A binder for this site on small nuclear ribonucleoprotein E had to solve a problem of mixed chemistry. Hydrophobic side chains from a helix and the neighbouring strands lay among acidic and basic ones, so covering the greasy surface risked shutting charged groups away from water.

The target sequence was: MSGRSQRVMVQPINIIFKHLQSKSKVQIWLYDNVSTRMEGVIIGFDEFMNVVLDSAVEVGIKGEPSRVELGRILLKGDNITLIQPVSA

The starting binder was a nanobody: EVQLVESGGGVVQPGGSLRLSCAASGFTIGSYFMYWYRQAAGIERELIATILTSGEALYVDSVKGRFTISRDNSENTMYLQMNSLRAEDTGLYYCARLGRLNVDDWYWGQGTLVTVSS

All structures and binding effects described here were computed, not measured in a laboratory. Residues are numbered sequentially along each chain rather than by an antibody scheme. Each candidate carried replacements in the binder's recognition loops (CDR1, CDR2 and CDR3) and was compared with the reference, the best design up to that point.

The first candidate made two replacements: Ser31Met in CDR1, where serine grazed target Glu47, and Thr50Phe in CDR2, where threonine rested against target Phe17. The predicted grip on the target loosened. No reliable pose emerged, so crowding by the new ring was only a possible explanation.

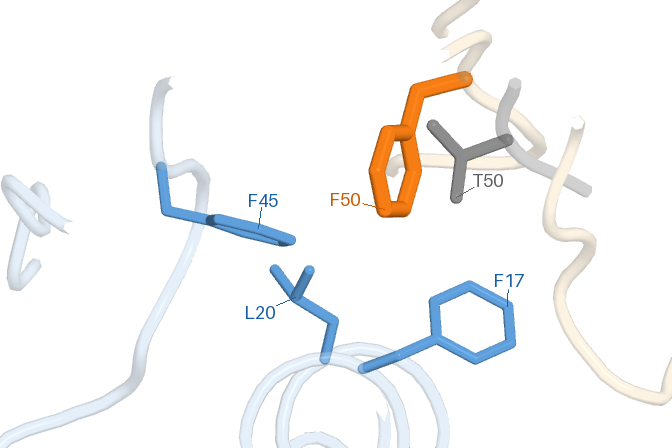
Thr50Phe near target Phe17, Leu20 and Phe45, with the old side chain gray, the new one orange and target residues blue. Dashes in these pictures mark polar contacts in a single prediction; the text goes by what most predictions agree on, which may be fewer bonds.

Ser31Asp and Tyr59Asn changed two peripheral residues, one brushing target Glu47 and the other, in CDR2, brushing target Phe17 and Gln21. The predicted advantage went to the candidate, which became the reference. Both new side chains remained peripheral. Elsewhere, binder Phe33 and Asp61 gained backbone hydrogen bonds to target Glu47 and Gln21 respectively, suggesting an indirect benefit from the way the binder settled.

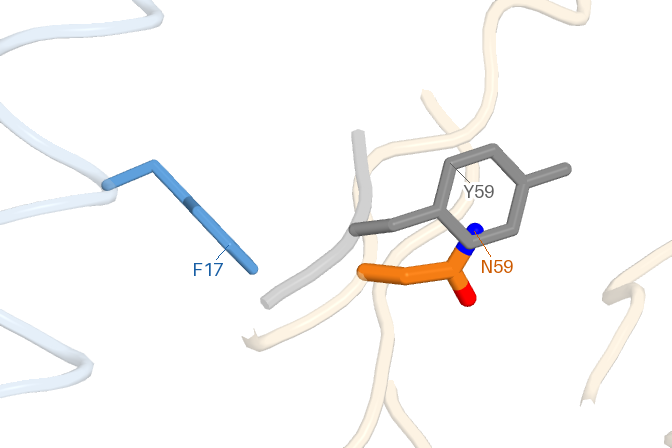
Tyr59Asn beside target Phe17.

Phe33His changed a CDR1 ring lying across target Phe45, Asp46 and Glu47, while Trp106Ser changed a CDR3 ring lying on target Gly44. So edited, the binder was expected to bind far less strongly. It could not be placed with confidence, plausibly because both replacements gave up hydrophobic surface for more polar groups.

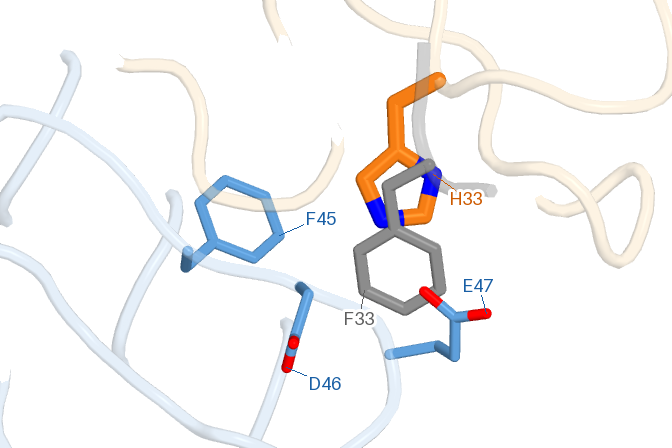
Phe33His with target Phe45, Asp46 and Glu47.

Asp31Tyr, Tyr32Lys and Leu98Tyr came together. Binder Asp31 skimmed target Glu47, Tyr32 leaned on it, and Leu98 in CDR3 nestled against target Phe45, Asp46 and Val52. In the computational screen, the trio was predicted to weaken binding. Without a dependable structure, the loss could not be traced to any one replacement.

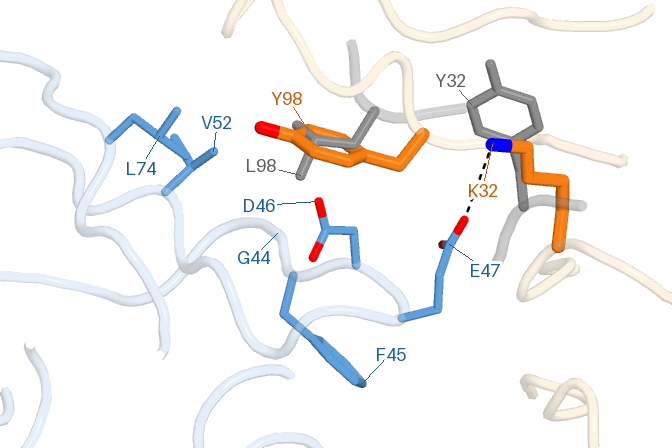
Leu98Tyr and Tyr32Lys among target Phe45, Asp46, Glu47 and Val52.

Leu98Glu changed only that leucine beside target Phe45, Asp46 and Val52. It was likely a large setback for predicted binding. No convincing pose was found, but the chemistry suggested a reason: glutamate would bring a negative charge into a partly hydrophobic spot, next to the target's already negative Asp46.

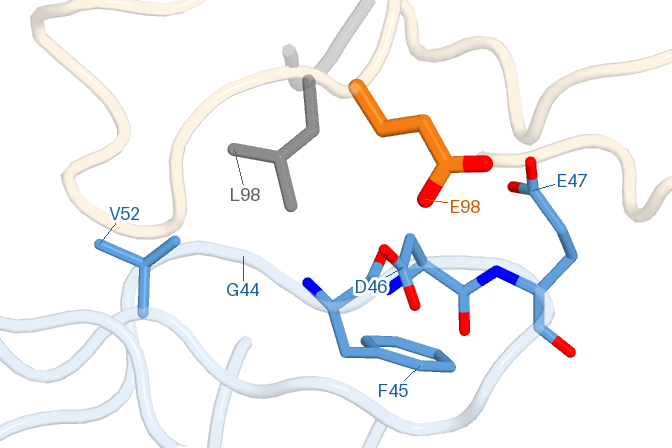
Leu98Glu laid onto the earlier design's pose, near target Phe45, Asp46 and Val52.

Another candidate combined Leu58Lys in CDR2 with Arg100Gly and Asp104Asn in CDR3. The leucine touched target Phe17, while the arginine and aspartate formed salt bridges with target Glu47 and Arg72 respectively. Set against the reference, its computed binding was inferior. Lys58 kept the Phe17 contact and added a hydrogen bond to target Asn14, but neither new CDR3 residue held a steady contact. The lost salt bridges may have outweighed that gain in this setting.

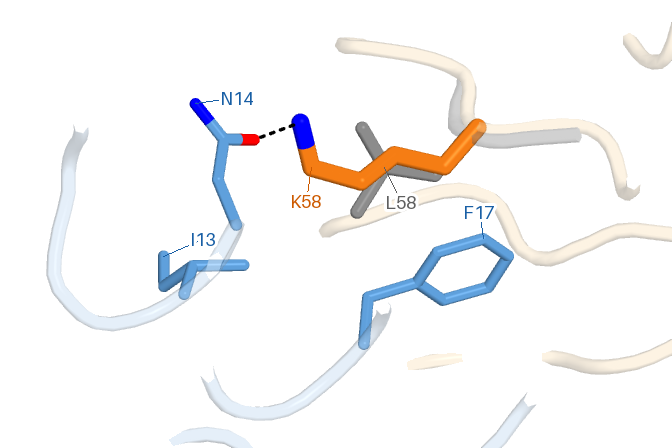
Leu58Lys with target Ile13, Asn14 and Phe17.

The binder was next altered by Asp31His and Tyr32Met, both beside target Glu47, and by Trp106Tyr, over target Gly44. Its modelled grip slackened. The pose was too uncertain for contacts to explain why.

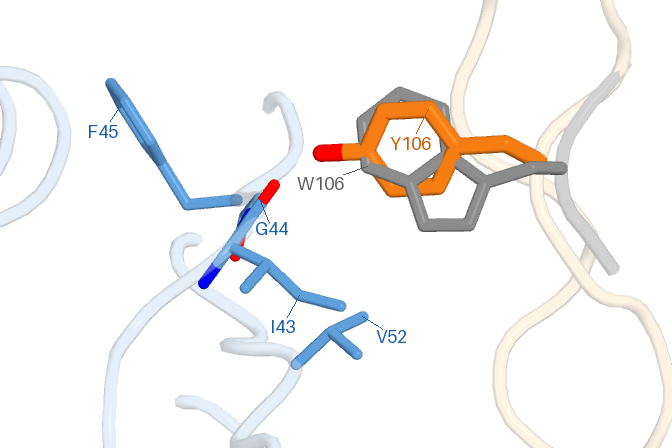
Trp106Tyr laid onto the earlier design's pose, near target Ile43, Gly44, Phe45 and Val52.

Leu58Lys returned alongside Asp105Leu and Trp106Phe. Binder Leu58 lay on target Phe17 and Trp106 on target Gly44, whereas Asp105 in CDR3 had no lasting partner. The predicted advantage lay with the candidate, and all three replacements were carried forward. Lys58 again hydrogen-bonded to target Asn14, Leu105 covered target Val52, Arg72, Ile73 and Leu74, and Phe106 reached target Ile43, Gly44 and Val52. Fuller hydrophobic coverage of the strands probably helped, although no replacement was tested alone.

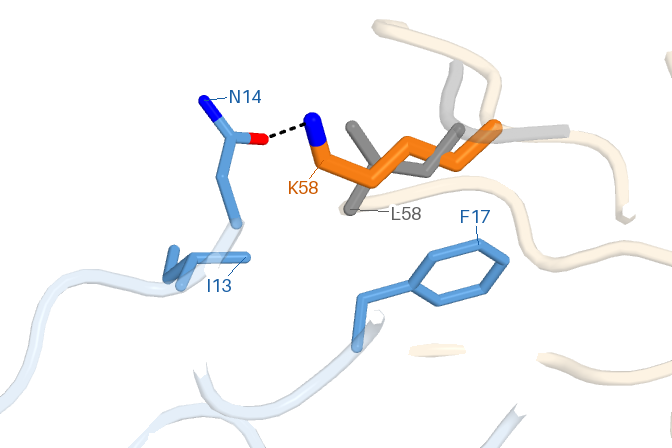
Leu58Lys beside target Ile13, Asn14 and Phe17.

Leu101Ile and Leu105Gly changed two CDR3 leucines, the first hardly reaching target Leu74 and the second spanning target Val52 and Arg72 through Leu74. With these replacements, the binder was expected to bind less strongly. Ile101 met target Leu74 and Lys76, but Gly105 only grazed target Val52, and the binder lost a hydrogen bond and a salt bridge to target Glu47. Having no side chain, glycine probably left the patch uncovered and the loop more mobile.

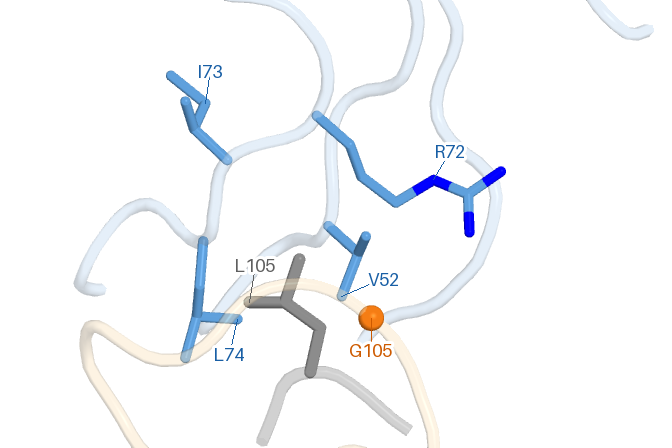
Leu105Gly with target Val52, Arg72, Ile73 and Leu74.

Tyr35Trp replaced a CDR1 residue hydrogen-bonded to the backbone of target Phe45, and Lys58Trp replaced the partner of target Asn14 and Phe17. The screen predicted essentially unchanged binding, so the reference stayed. Trp35 preserved the hydrogen bond and added contact with target Leu20, Gly44 and Phe45. Trp58 touched both of lysine's partners but lacked its hydrogen bond, so gains and losses may have cancelled.

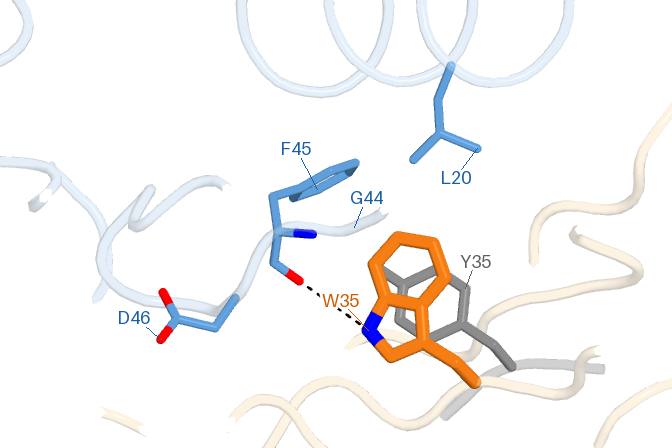
Tyr35Trp with target Leu20, Gly44, Phase45 and Asp46.

Leu101Ser, on its own, replaced the leucine that skirted target Leu74. It was likely an improvement in predicted binding, and it was kept. Serine made equally little contact, so the interface offered no clear explanation. A small polar residue may simply have suited a position where leucine found little to cover.

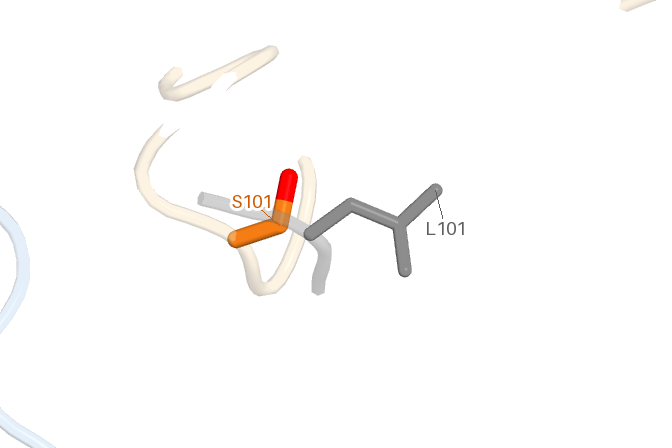
Leu101Ser, with no target residue close enough to be drawn.

Asn59Tyr and Leu105Asp restored two starting residues. The asparagine had been at the fringe of target Phe17 and Gln21, and the leucine against target Arg72, Ile73 and Leu74. Compared with the reference, modelled binding proved inferior. Tyr59 remained marginal, while Asp105 touched target Val52 and Arg72 but not Ile73 or Leu74. A carboxylate was presumably a poor match for those hydrophobic residues.

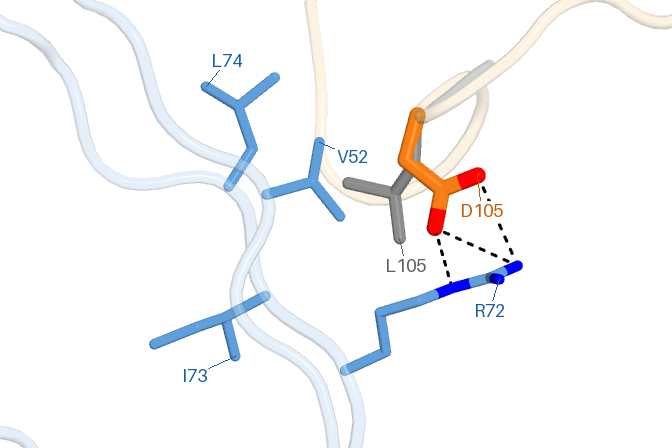
Leu105Asp with target Val52, Arg72, Ile73 and Leu74.

The binder then received Tyr32Arg, Arg100Gly and Leu105Pro. Its Tyr32 lightly touched target Glu47, its Arg100 paired with target Asp46 and Glu47, and its Leu105 covered target Arg72 through Leu74. The predicted hold weakened. Arg32 took over both salt bridges, but Gly100 found no steady partner, Pro105 reached only target Val52 and Arg72, and binder Asn102 lost its hydrogen bond to the backbone of target Leu74. Relocating the charge apparently could not make up for a less engaged CDR3.

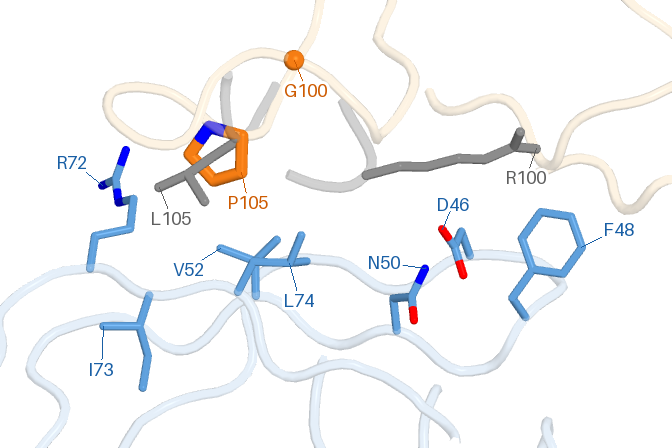
Leu105Pro and Arg100Gly near target Asp46, Phe48, Val52, Arg72 and Leu74.

Phe33Ile, Tyr35Gly and Asn59Glu were tried together. Binder Phe33 spread over target Phe45, Asp46, Glu47 and Met49, Tyr35 bonded to the target's Phe45 backbone, and Asn59 skimmed the target helix. The prediction favored the reference by a wide margin. No trustworthy pose remained, perhaps because removing two neighbouring rings hollowed out the binding face.

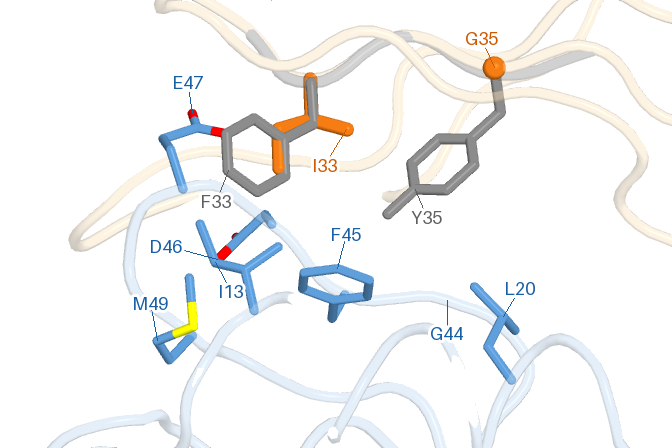
Phe33Ile and Tyr35Gly laid onto the earlier design's pose, near target Phe45, Asp46, Glu47 and Met49.

Tyr35Ile and Asn59Tyr revisited the tyrosine bonded to the target's Phe45 backbone and the asparagine near target Phe17 and Gln21. Edited this way, the binder was expected to bind more strongly, and it became the reference. Ile35 gave up the hydrogen bond, and both new residues made only glancing contact. Elsewhere, binder Phe33 regained target Ile13, and framework Glu46 formed a salt bridge with target Lys23. The benefit may therefore have come from a shift in seating.

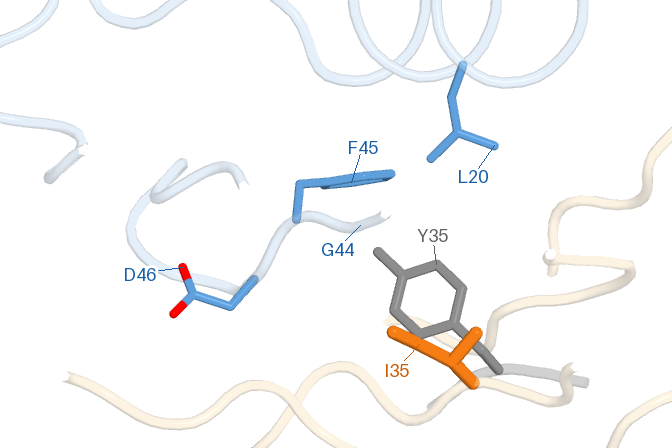
Tyr35Ile with target Leu20, Gly44, Phe45 and Asp46.

Thr50Met, Gly99Ser and Arg100Gly followed. The threonine touched target Phe17, the CDR3 glycine grazed target Asp46 and Leu74, and the arginine bridged to target Glu47 while leaning on Phe48. The screen predicted stronger binding, and all three were kept. Met50 reached both target Phe17 and Phe45, Ser99 had no steady contact, and the Gly100 backbone hydrogen-bonded to target Lys76. A close approach between like charges, binder Glu44 and target Asp54, also disappeared. Flexible methionine may have fitted well against the two rings, and the effect of losing the arginine may have depended on its company.

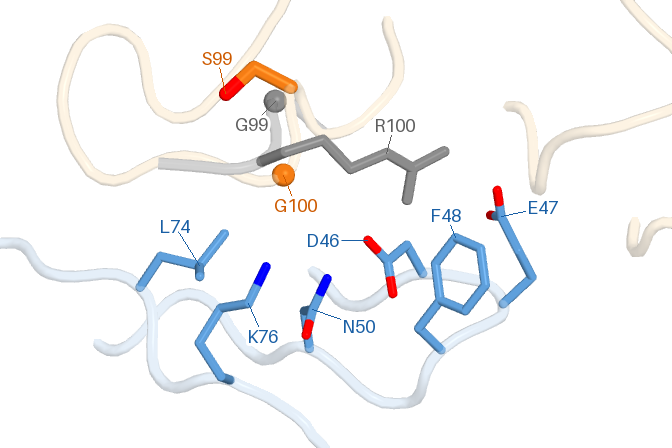
Arg100Gly and Gly99Ser near target Asp46, Glu47, Phe48, Leu74 and Lys76.

Met50Trp enlarged the residue against target Phe17 and Phe45, while Phe106Ser shrank the one against target Ile43 and Val52. The pair was likely a major setback for computed binding. With no credible pose, crowding at the first position and lost hydrophobic contact at the second both remained possible causes.

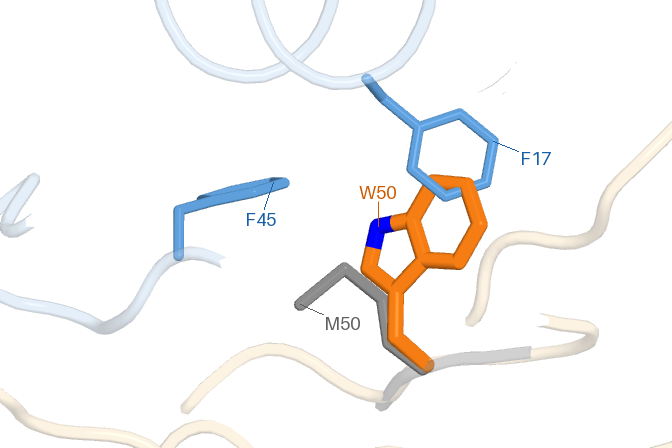
Met50Trp laid onto the earlier design's pose, beside target Phe17 and Phe45.

Tyr32Gly replaced the ring resting on target Glu47, and Leu98Asn replaced the leucine among target Gly44, Phe45, Asp46, Asn50 and Val52. Set against the reference, predicted binding was far inferior. The candidate could not be positioned reliably. A polar residue at binder position 98 may again have been costly, though the missing tyrosine could also have contributed.

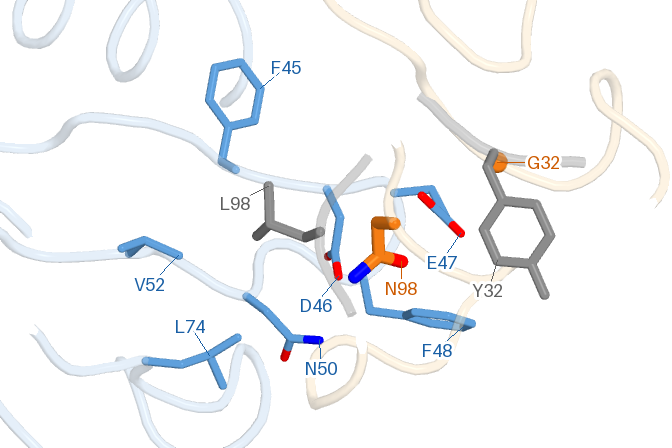
Leu98Asn and Tyr32Gly near target Phe45, Asp46, Glu47, Asn50 and Val52.

The best design overall carried Ser31Asp, Tyr35Ile, Thr50Met, Leu58Lys, Gly99Ser, Arg100Gly, Leu101Ser, Asp105Leu and Trp106Phe, with position 59 back at tyrosine. It was predicted to bind far better than the starting nanobody, and its interface was modelled with confidence.

Its sequence was: EVQLVESGGGVVQPGGSLRLSCAASGFTIGDYFMIWYRQAAGIERELIAMILTSGEAKYVDSVKGRFTISRDNSENTMYLQMNSLRAEDTGLYYCARLSGSNVDLFYWGQGTLVTVSS

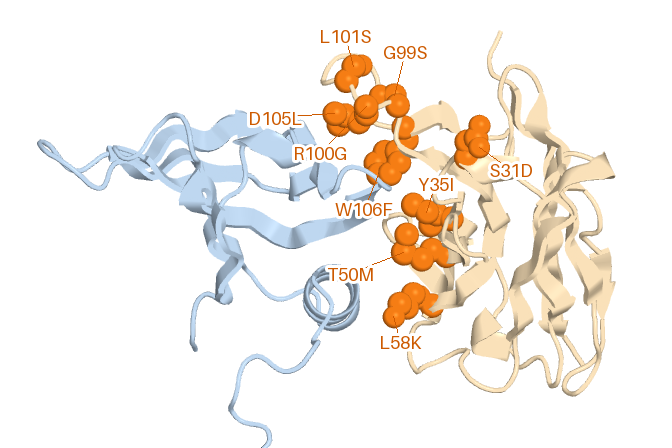
The whole final complex, with the target pale blue, the binder pale orange and side chains that differ from the start shown as orange spheres.

The predictions favored a binder that laid hydrophobic side chains across the target's strands. Binder Phe33 and Leu98 covered the region around target Phe45, Leu105 covered target Arg72 through Leu74, and Phe106 covered target Ile43 and Val52. At the helix, binder Met50 and Lys58 offered flexible chains to target Phe17, with lysine's polar tip reaching target Asn14. Hydrogen bonds from binder Gly100 and Asn102, and salt bridges from framework Glu44 and Glu46 to target Arg72 and Lys23, completed the interface. Serine was preferred to leucine at binder position 101, and the hydrogen bond from position 35 was dispensable.

The clearest thing to avoid was a negative charge at binder position 98. Predictions also went against candidates that put asparagine or tyrosine there, replaced Phe33 or Leu105, placed an aromatic ring at position 50, or reduced position 106 to serine. Those lessons were less certain, because each of those replacements came with others.